# Editing an antibody Fv against ribosomal protein uS8

The target was small ribosomal subunit protein uS8 from Pyrobaculum neutrophilum: MVMLDLLSNALIQIKNAEAMGKRQVAIWPVNKLIYYTLRVLQRHGYVGEVEYIDDGRGGKYVVQLLGKINDIGPIKPRYPVKYREIVQWEQKFLPARQIGILVISTNQGVMSHVEAKEKKIGGVLLAYVY

The starting Fv, with its heavy chain (HC) and light chain (LC) each numbered sequentially: VH: QVQLQQSGAEVKKPGSSVKVSCKASGGSFSDSETSWVRQAPGQGLEWMGGILLLFNQINYAQKFQGRVTITADESTSTAYMELSSLRSEDTAVYYCAQIGPFKFYLAYWGKGTLVTVSS VL: SYVLTQPPSASGTPGQRVAISCSGSNSNSGRYSIHWYQQLPGAAPKLLIYSYSKRASGVPDRFSGSNSGTSASLAISRLQSEDEADYYCAALDYRNDAWVFGGGTKVTVL

This is the structural model for those sequences.
Amino acid sequence: MVMLDLLSNALIQIKNAEAMGKRQVAIWPVNKLIYYTLRVLQRHGYVGEVEYIDDGRGGKYVVQLLGKINDIGPIKPRYPVKYREIVQWEQKFLPARQIGILVISTNQGVMSHVEAKEKKIGGVLLAYVY
Amino acid sequence: QVQLQQSGAEVKKPGSSVKVSCKASGGSFSDSETSWVRQAPGQGLEWMGGILLLFNQINYAQKFQGRVTITADESTSTAYMELSSLRSEDTAVYYCAQIGPFKFYLAYWGKGTLVTVSS
Amino acid sequence: SYVLTQPPSASGTPGQRVAISCSGSNSNSGRYSIHWYQQLPGAAPKLLIYSYSKRASGVPDRFSGSNSGTSASLAISRLQSEDEADYYCAALDYRNDAWVFGGGTKVTVL
């Protein structure tokens, strides 16, 4: 078994745990991209508190689930998106205008497509959540 | 291991401004999240604001909104906090602190900078 | 806005157990992990407990933390004279990316 994409694995674990009605999910191994993605999800109210656990093996997160996620997933491949194209990708992955977010890695950090539109910057698509 | 070196003590007059620096070493400054926390004599810790450099995101505590400016210089790995329109109540020790790598808590603290506001 | 409330003081004699509460204001926007900092006289704060109950590196096992609902507790067992310090709980308000500190508890060793 090969762990090629830690972010995608983390998002799938969150999706599965939310669908089963669990109150929390453990994510390991962790990395910087997972950290910043979780911060975006927290800011938009899709997940609750995140507990870091130092297990001596690079750590893990325990993520509190709020029952606010209908679907979450990685966007593959990680498409480059110009600022003006964000609305097209919003329509492709999200169920309606102003519902859900795309997580975008930009030269100014990892943020939601809403935040990226406000800053008038593009980036690379990582994930969707609604 | 991150080390935070703060600028030296300052004495200021009411109405002036102060700018405190916090130089980081031993970590990745571009990924850092730096907070400023002050402590008046005999008082508790009070969060003033913070900067998440990866986002260039700056958040200020409502009490200090409009008087505090937080900036950073990535080329020197230094964060700055400037407090304007100083009053005697602003006499305090000002700390910088950083979140540990990929963690949700303030792991590293500077030694503090005493700012005294007096006539 | 989210607030953390601590008692202003606590005391004990050497060898006793002292506990400090930290009560978070209730919010449907979520619960926040509580961390504890020790501030010895004249020193900067130092991380003691993170995520309710995990001891930071080098912290003796006589320091422990727990949680119940939106509240947390720091306990110091086998109290020693060097434990005389101020103790602060703190949380990251993740909806606003803002830190919140409790008012602090001065622990006195009698």

All structures and binding outcomes here are computer predictions, not measurements.

## HC D31V, LC Y52F and LC Y94L

This variant came out far behind the starting design in the prediction, with no reliable binding pose. In the parent, HC D31 formed a salt bridge with target K32, LC Y52 hydrogen-bonded to target E49, and LC Y94 lay against target Q42, G48 and E49. Each edit removed a polar group, and any could have contributed.

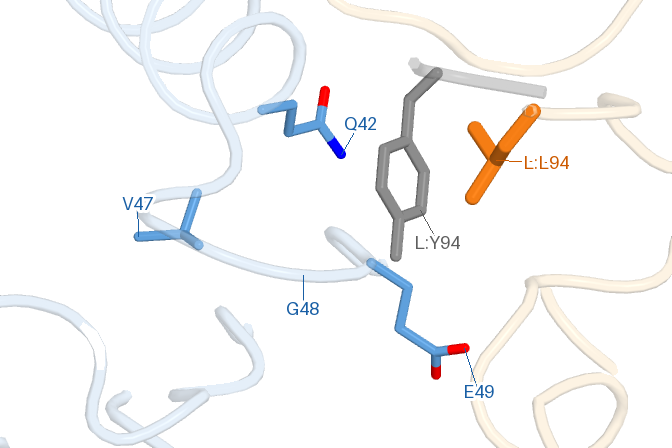
LC Y94L near target Q42, G48 and E49, overlaid on the parent's pose, with the old side chain gray, the new one orange and target residues blue. Only one of the repeated predictions is pictured each time, with dashes for its possible hydrogen bonds; the text goes by what most predictions agree on, which may be fewer bonds.

## HC F55T, HC F104M and LC S51N

Predicted affinity was lower. HC F55 in CDR-H2 had covered target Y36, G109 and V110, but threonine reached only G109. In CDR-H3, methionine at HC 104 kept target Y35 and V50 while losing R39 and Y61. LC N51 touched target E51 as serine had, so the lost aromatic packing is a plausible cause.

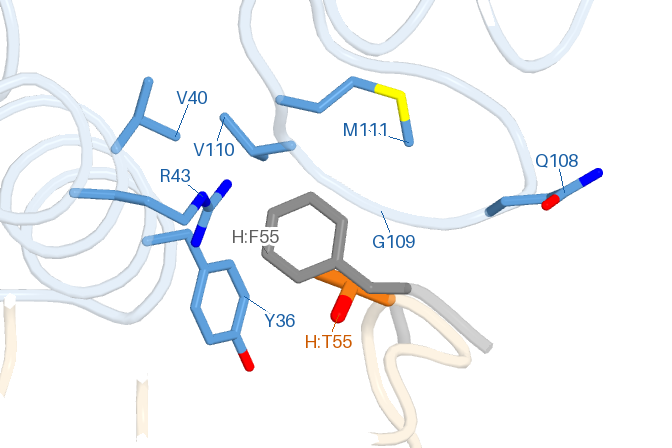
HC F55T beside target Y36, G109 and V110.

## HC F55Y, HC G100E and HC K103R

These edits brought a predicted gain, and the variant became the parent. HC R103 in CDR-H3 kept lysine's backbone hydrogen bond to target Y35 and added a hydrogen bond to target Y52, which suits arginine's broad, donor-rich tip. HC Y55 stayed on target Y36 and G109, trading V110 for Q108, while HC E100 made no lasting contact. LC S33 also gained a hydrogen bond to target E49. No single edit can take the credit.

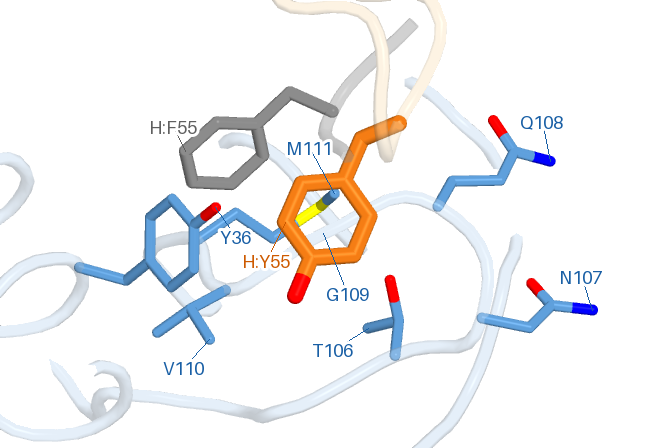
HC F55Y among target Y36, Q108, G109 and V110.

## HC F102A, HC R103K and LC Y94E

The result was a large predicted loss, and the complex could not be placed with confidence. Alanine removed a CDR-H3 ring that had rested on target K32, Y35 and Y36. Glutamate replaced the CDR-L3 ring beside target E49, where like charges could repel. Both are stronger suspects than HC K103, which the starting design had accommodated.

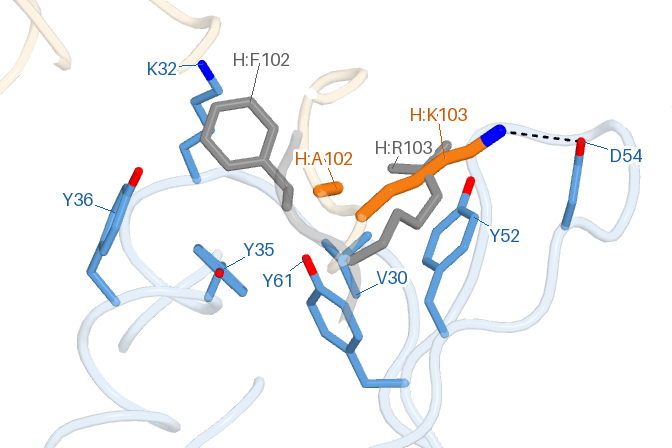
HC F102A and R103K near target K32, Y35, Y52 and Y61.

## HC I58A, HC F102Y and LC S53N

This variant was expected to be a stronger binder, and all three edits were carried forward. HC Y102 held on to target K32 and Y35 and the backbone hydrogen bond to Y61, though it left Y36. Neither HC 58 nor LC 53 steadily touched the target, before or after. Their neighbors did gain contacts, HC Q57 with target Q108 and LC Y52 with target E49, so the benefit may have been indirect.

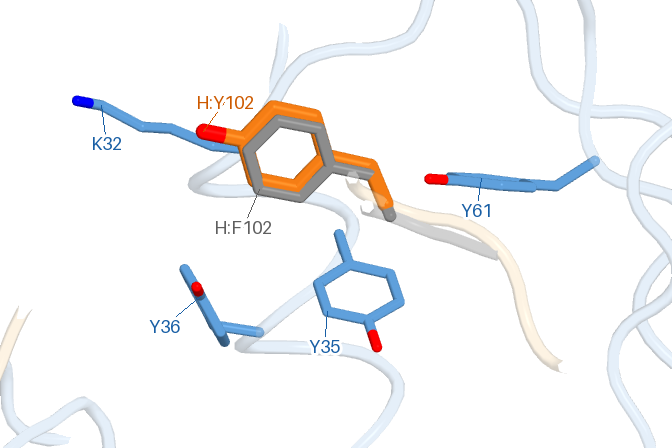
HC F102Y with target K32, Y35, Y36 and Y61.

## LC G30D and LC K54R

Predicted affinity was about the same, and the parent stayed. Arginine at LC 54 in CDR-L2 preserved the salt bridge to target E51 and leaned against E51 and I53, suggesting that either positive residue serves here. LC D30 found no partner, and LC R31 lost its salt bridge to target E49.

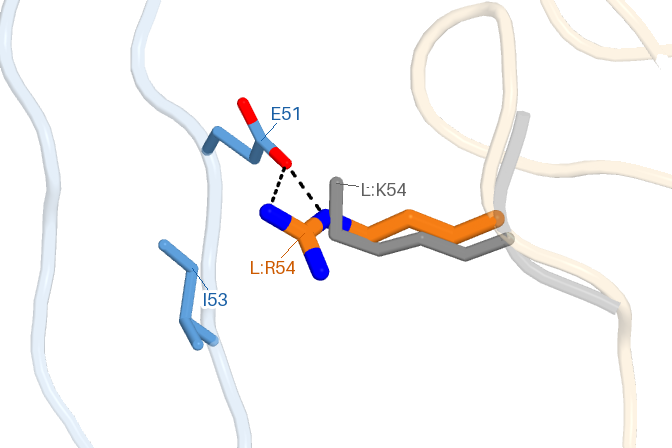
LC K54R next to target E51 and I53.

## HC Y102L and LC S29L

The prediction put this pair level with the parent, so it was not kept. Leucine at HC 102 maintained the contacts with target K32 and Y35 and added N31. The hydrogen bond to target Y61 survived too, since it uses the binder's backbone. An aromatic ring therefore seems optional here. LC 29 only grazed target L66 in either form.

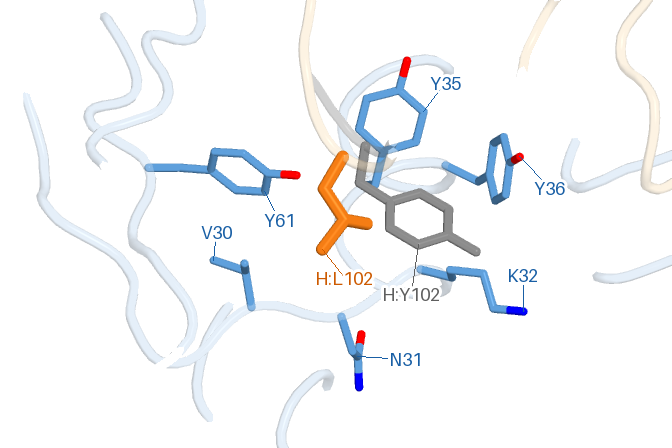
HC Y102L against target N31, K32, Y35 and Y61.

## HC R103I, LC R31Y and LC K54H

This variant was expected to be a much weaker binder. HC I103 still touched target Y52 but lost the hydrogen bonds to it and to Y35. LC Y31 gave up the salt bridge to target E49 for contact with Q64, and LC H54 gave up the one to E51, touching I53 instead. Removing so much positive charge opposite an acidic strand probably hurt.

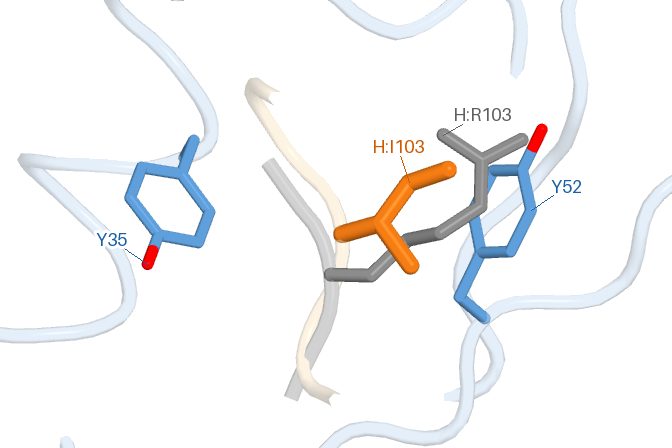
HC R103I with target Y35 and Y52.

## HC Y55I, LC R95Q and LC D97Y

The variant fell behind in the prediction, and its pose shifted. In CDR-L3, LC Q95 lost arginine's hydrogen bond to the backbone of target R43. LC Y97 lay against target Q42 and R43 but could not replace aspartate's salt bridges to R39 and R43. HC I55 moved to target R43, G109, M111 and K119, while HC Y102 let go of K32 and Y61. The new contacts apparently did not make up for the old.

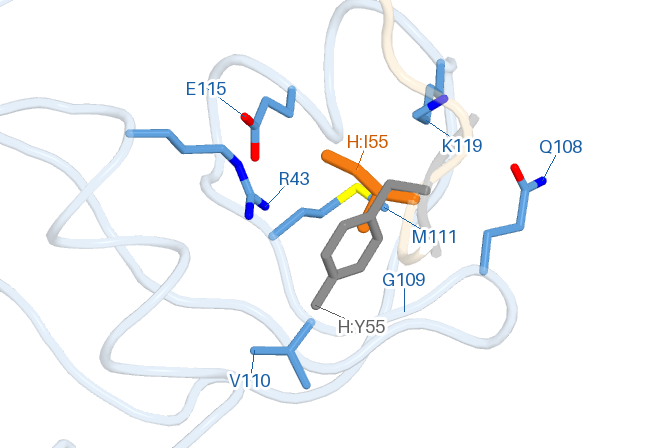
HC Y55I near target R43, G109, M111 and K119, with the old binder overlaid on the new pose.

## HC L54V, HC Y55H and LC R95D

Predicted affinity was far lower, and no dependable pose emerged. The HC edits shrank both CDR-H2 side chains that had rested on target Y36. LC R95D reversed a charge and put an acceptor where arginine had hydrogen-bonded to the backbone of target R43. Either site could be responsible.

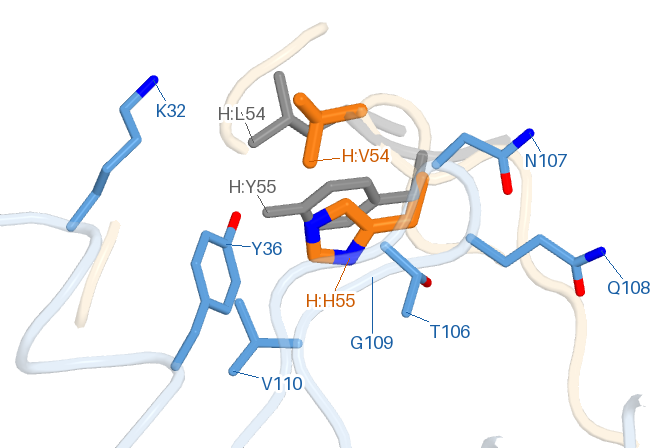
HC Y55H and L54V near target K32, Y36, Q108 and G109.

## HC Y55F, HC I99E and LC Y94L

Here the predicted loss was large, and the binding mode was uncertain. HC F55 had worked in the starting design, which points toward the other edits. Leucine at LC 94 removed a ring that covered target Q42, G48 and E49, along with a hydrogen bond to the E49 backbone. HC I99 only brushed target Y35, but a charge there might disturb the base of CDR-H3.

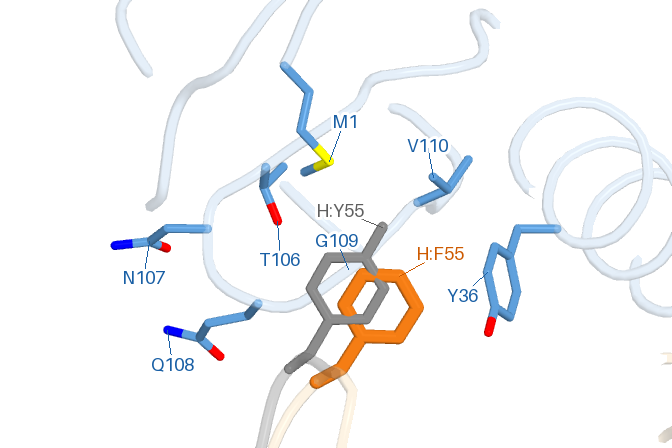
HC Y55F beside target Y36, Q108 and G109.

## LC Y50L and LC Y94W

Predicted binding was essentially unchanged, and the parent was retained. LC W94 covered target Q42, G48 and E49 without tyrosine's hydrogen bond, which suggests that the flat ring matters more than the hydroxyl. LC L50, in the framework, lost only a glancing contact with target Y52. Elsewhere, HC Q57 gained a hydrogen bond to target K119, while LC Y52 released E49.

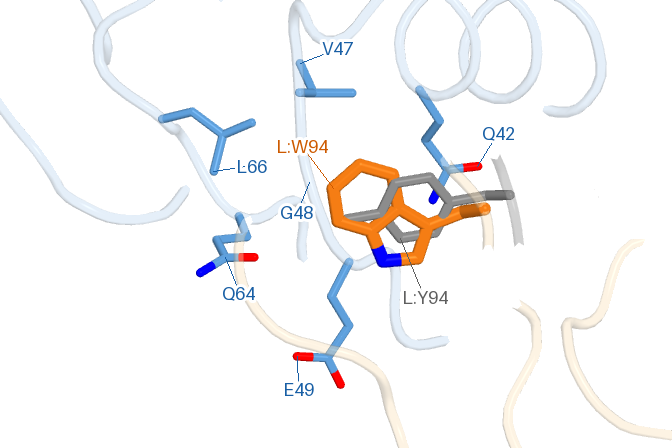
LC Y94W over target Q42, G48 and E49.

## HC E33D, HC Y55F and LC D97E

These conservative edits came out behind in the prediction. The shorter HC D33 in CDR-H1 kept the salt bridge to target R39 but lost the hydrogen bond to Y35. HC F55 touched the same residues as tyrosine, and LC E97 still paired with target R39 and R43. Reach at HC 33 may matter, although LC Y52 also lost its packing against target E49.

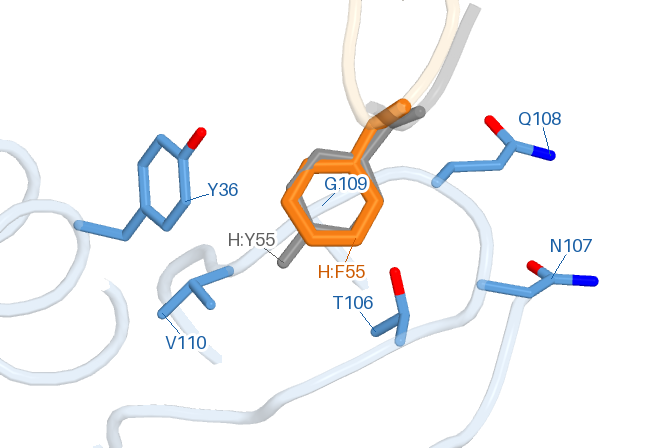
HC Y55F with target Y36, Q108 and G109.

## HC F104Y, LC Y94K and LC D97L

This combination was expected to bind far more weakly and gave no trustworthy pose. It added a hydroxyl to HC F104, which nestled among target Y35, R39, V50 and Y61. It also removed the LC 94 ring and the acid facing target R39 and R43. These effects cannot be separated.

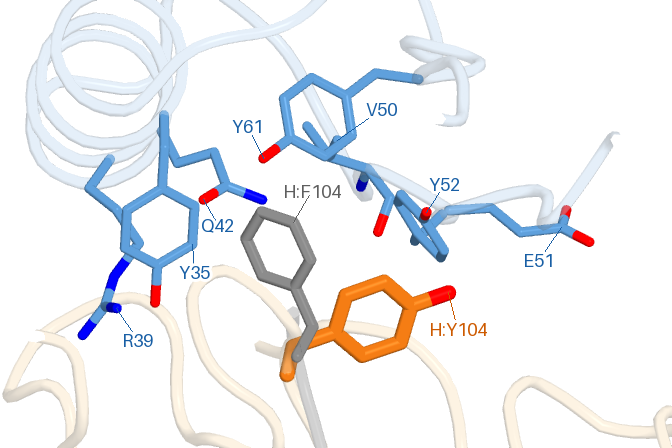
HC F104Y among target Y35, R39, V50 and Y61, overlaid on the parent's pose.

## HC L52I and LC G30I

Predicted affinity was higher, and this variant became the parent. HC I52 touched target Y36 just as leucine had, so the visible change was mainly in CDR-L1. LC I30 leaned on target E49, which glycine had not contacted, and LC R31 and Y32 gained backbone hydrogen bonds to E49. LC R31 lost its salt bridge there, and HC R103 its backbone hydrogen bond to target Y35. Replacing a flexible glycine may have settled the loop, though neither edit was tried alone.

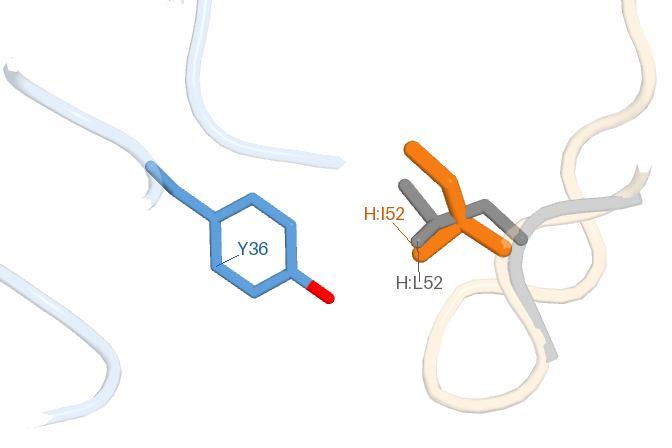
HC L52I against target Y36.

## HC Y55G and HC Y102W

The variant came out about even in the prediction and was not carried forward. HC G55 merely skimmed target N107, Q108 and G109, while HC L54 picked up contact with Y36. HC W102 kept tyrosine's contacts and added target N31. Either the ring at HC 55 contributed little, or these gains offset its removal.

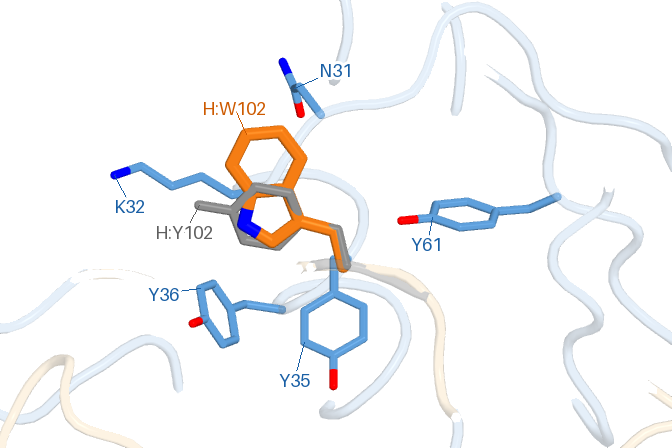
HC Y102W beside target N31, K32, Y35 and Y61.

## HC Y102W, LC Y94L and LC R95Y

Predicted affinity dropped sharply. LC L94 reached only target Q42, leaving G48 and E49, and LC I30 also lost E49. LC Y95 touched target R43 without hydrogen-bonding to its backbone. HC W102 slipped off target Y35 this time, but it had been tolerated in the previous variant, making the CDR-L3 edits the likelier cause.

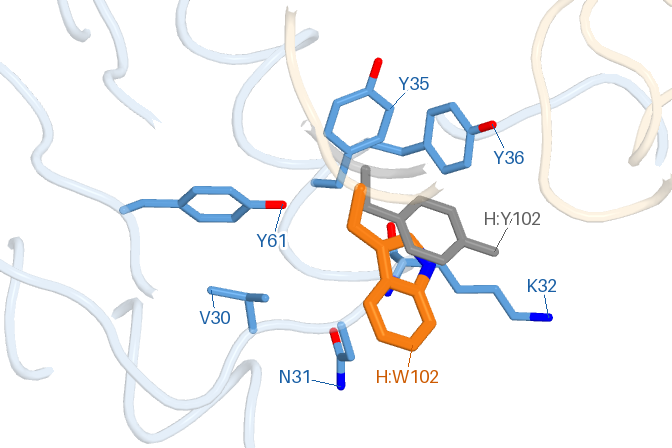
HC Y102W near target N31, K32, Y35 and Y61.

## What the predictions favor against uS8

The best design was the variant that added HC L52I and LC G30I. It also carried HC F55Y, I58A, G100E, F102Y and K103R, plus LC S53N. It came out far ahead of the start in the prediction, with a confidently modelled interface.

Its sequence: VH: QVQLQQSGAEVKKPGSSVKVSCKASGGSFSDSETSWVRQAPGQGLEWMGGIILLYNQANYAQKFQGRVTITADESTSTAYMELSSLRSEDTAVYYCAQIEPYRFYLAYWGKGTLVTVSS VL: SYVLTQPPSASGTPGQRVAISCSGSNSNSIRYSIHWYQQLPGAAPKLLIYSYNKRASGVPDRFSGSNSGTSASLAISRLQSEDEADYYCAALDYRNDAWVFGGGTKVTVL

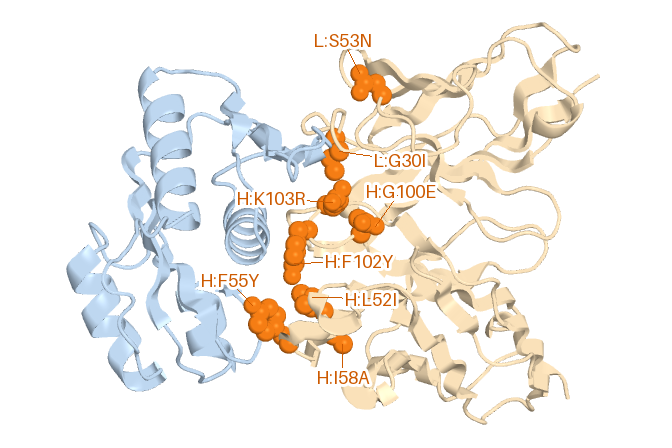
The final complex, with the target pale blue, the binder pale orange and side chains that differ from the start as orange spheres.

On the target's helix, the predictions favor acids facing R39 and R43: glutamate at HC 33, long enough to reach Y35 too, and aspartate at LC 97. They favor phenylalanine at HC 104, between that helix and the neighboring strands, and a bulky residue at HC 102, whether tyrosine, leucine or tryptophan. Arginine suits HC 103, facing target Y52, and LC 95, facing the R43 backbone. Nonpolar CDR-H2 residues cover target Y36, although the need for a ring at HC 55 is uncertain.

Along the target's acidic strand, the predictions favor tyrosine or tryptophan at LC 94, lysine or arginine at LC 54 opposite E51, and a CDR-L1 whose backbone engages E49, as it did with isoleucine at LC 30.

The changes to avoid are a non-aromatic residue at LC 94, any of the replacements tried for LC R95, loss of the LC 97 acid, and wholesale removal of positive charge near target E49, E51 and Y52. Each came with a predicted loss, though always alongside other edits.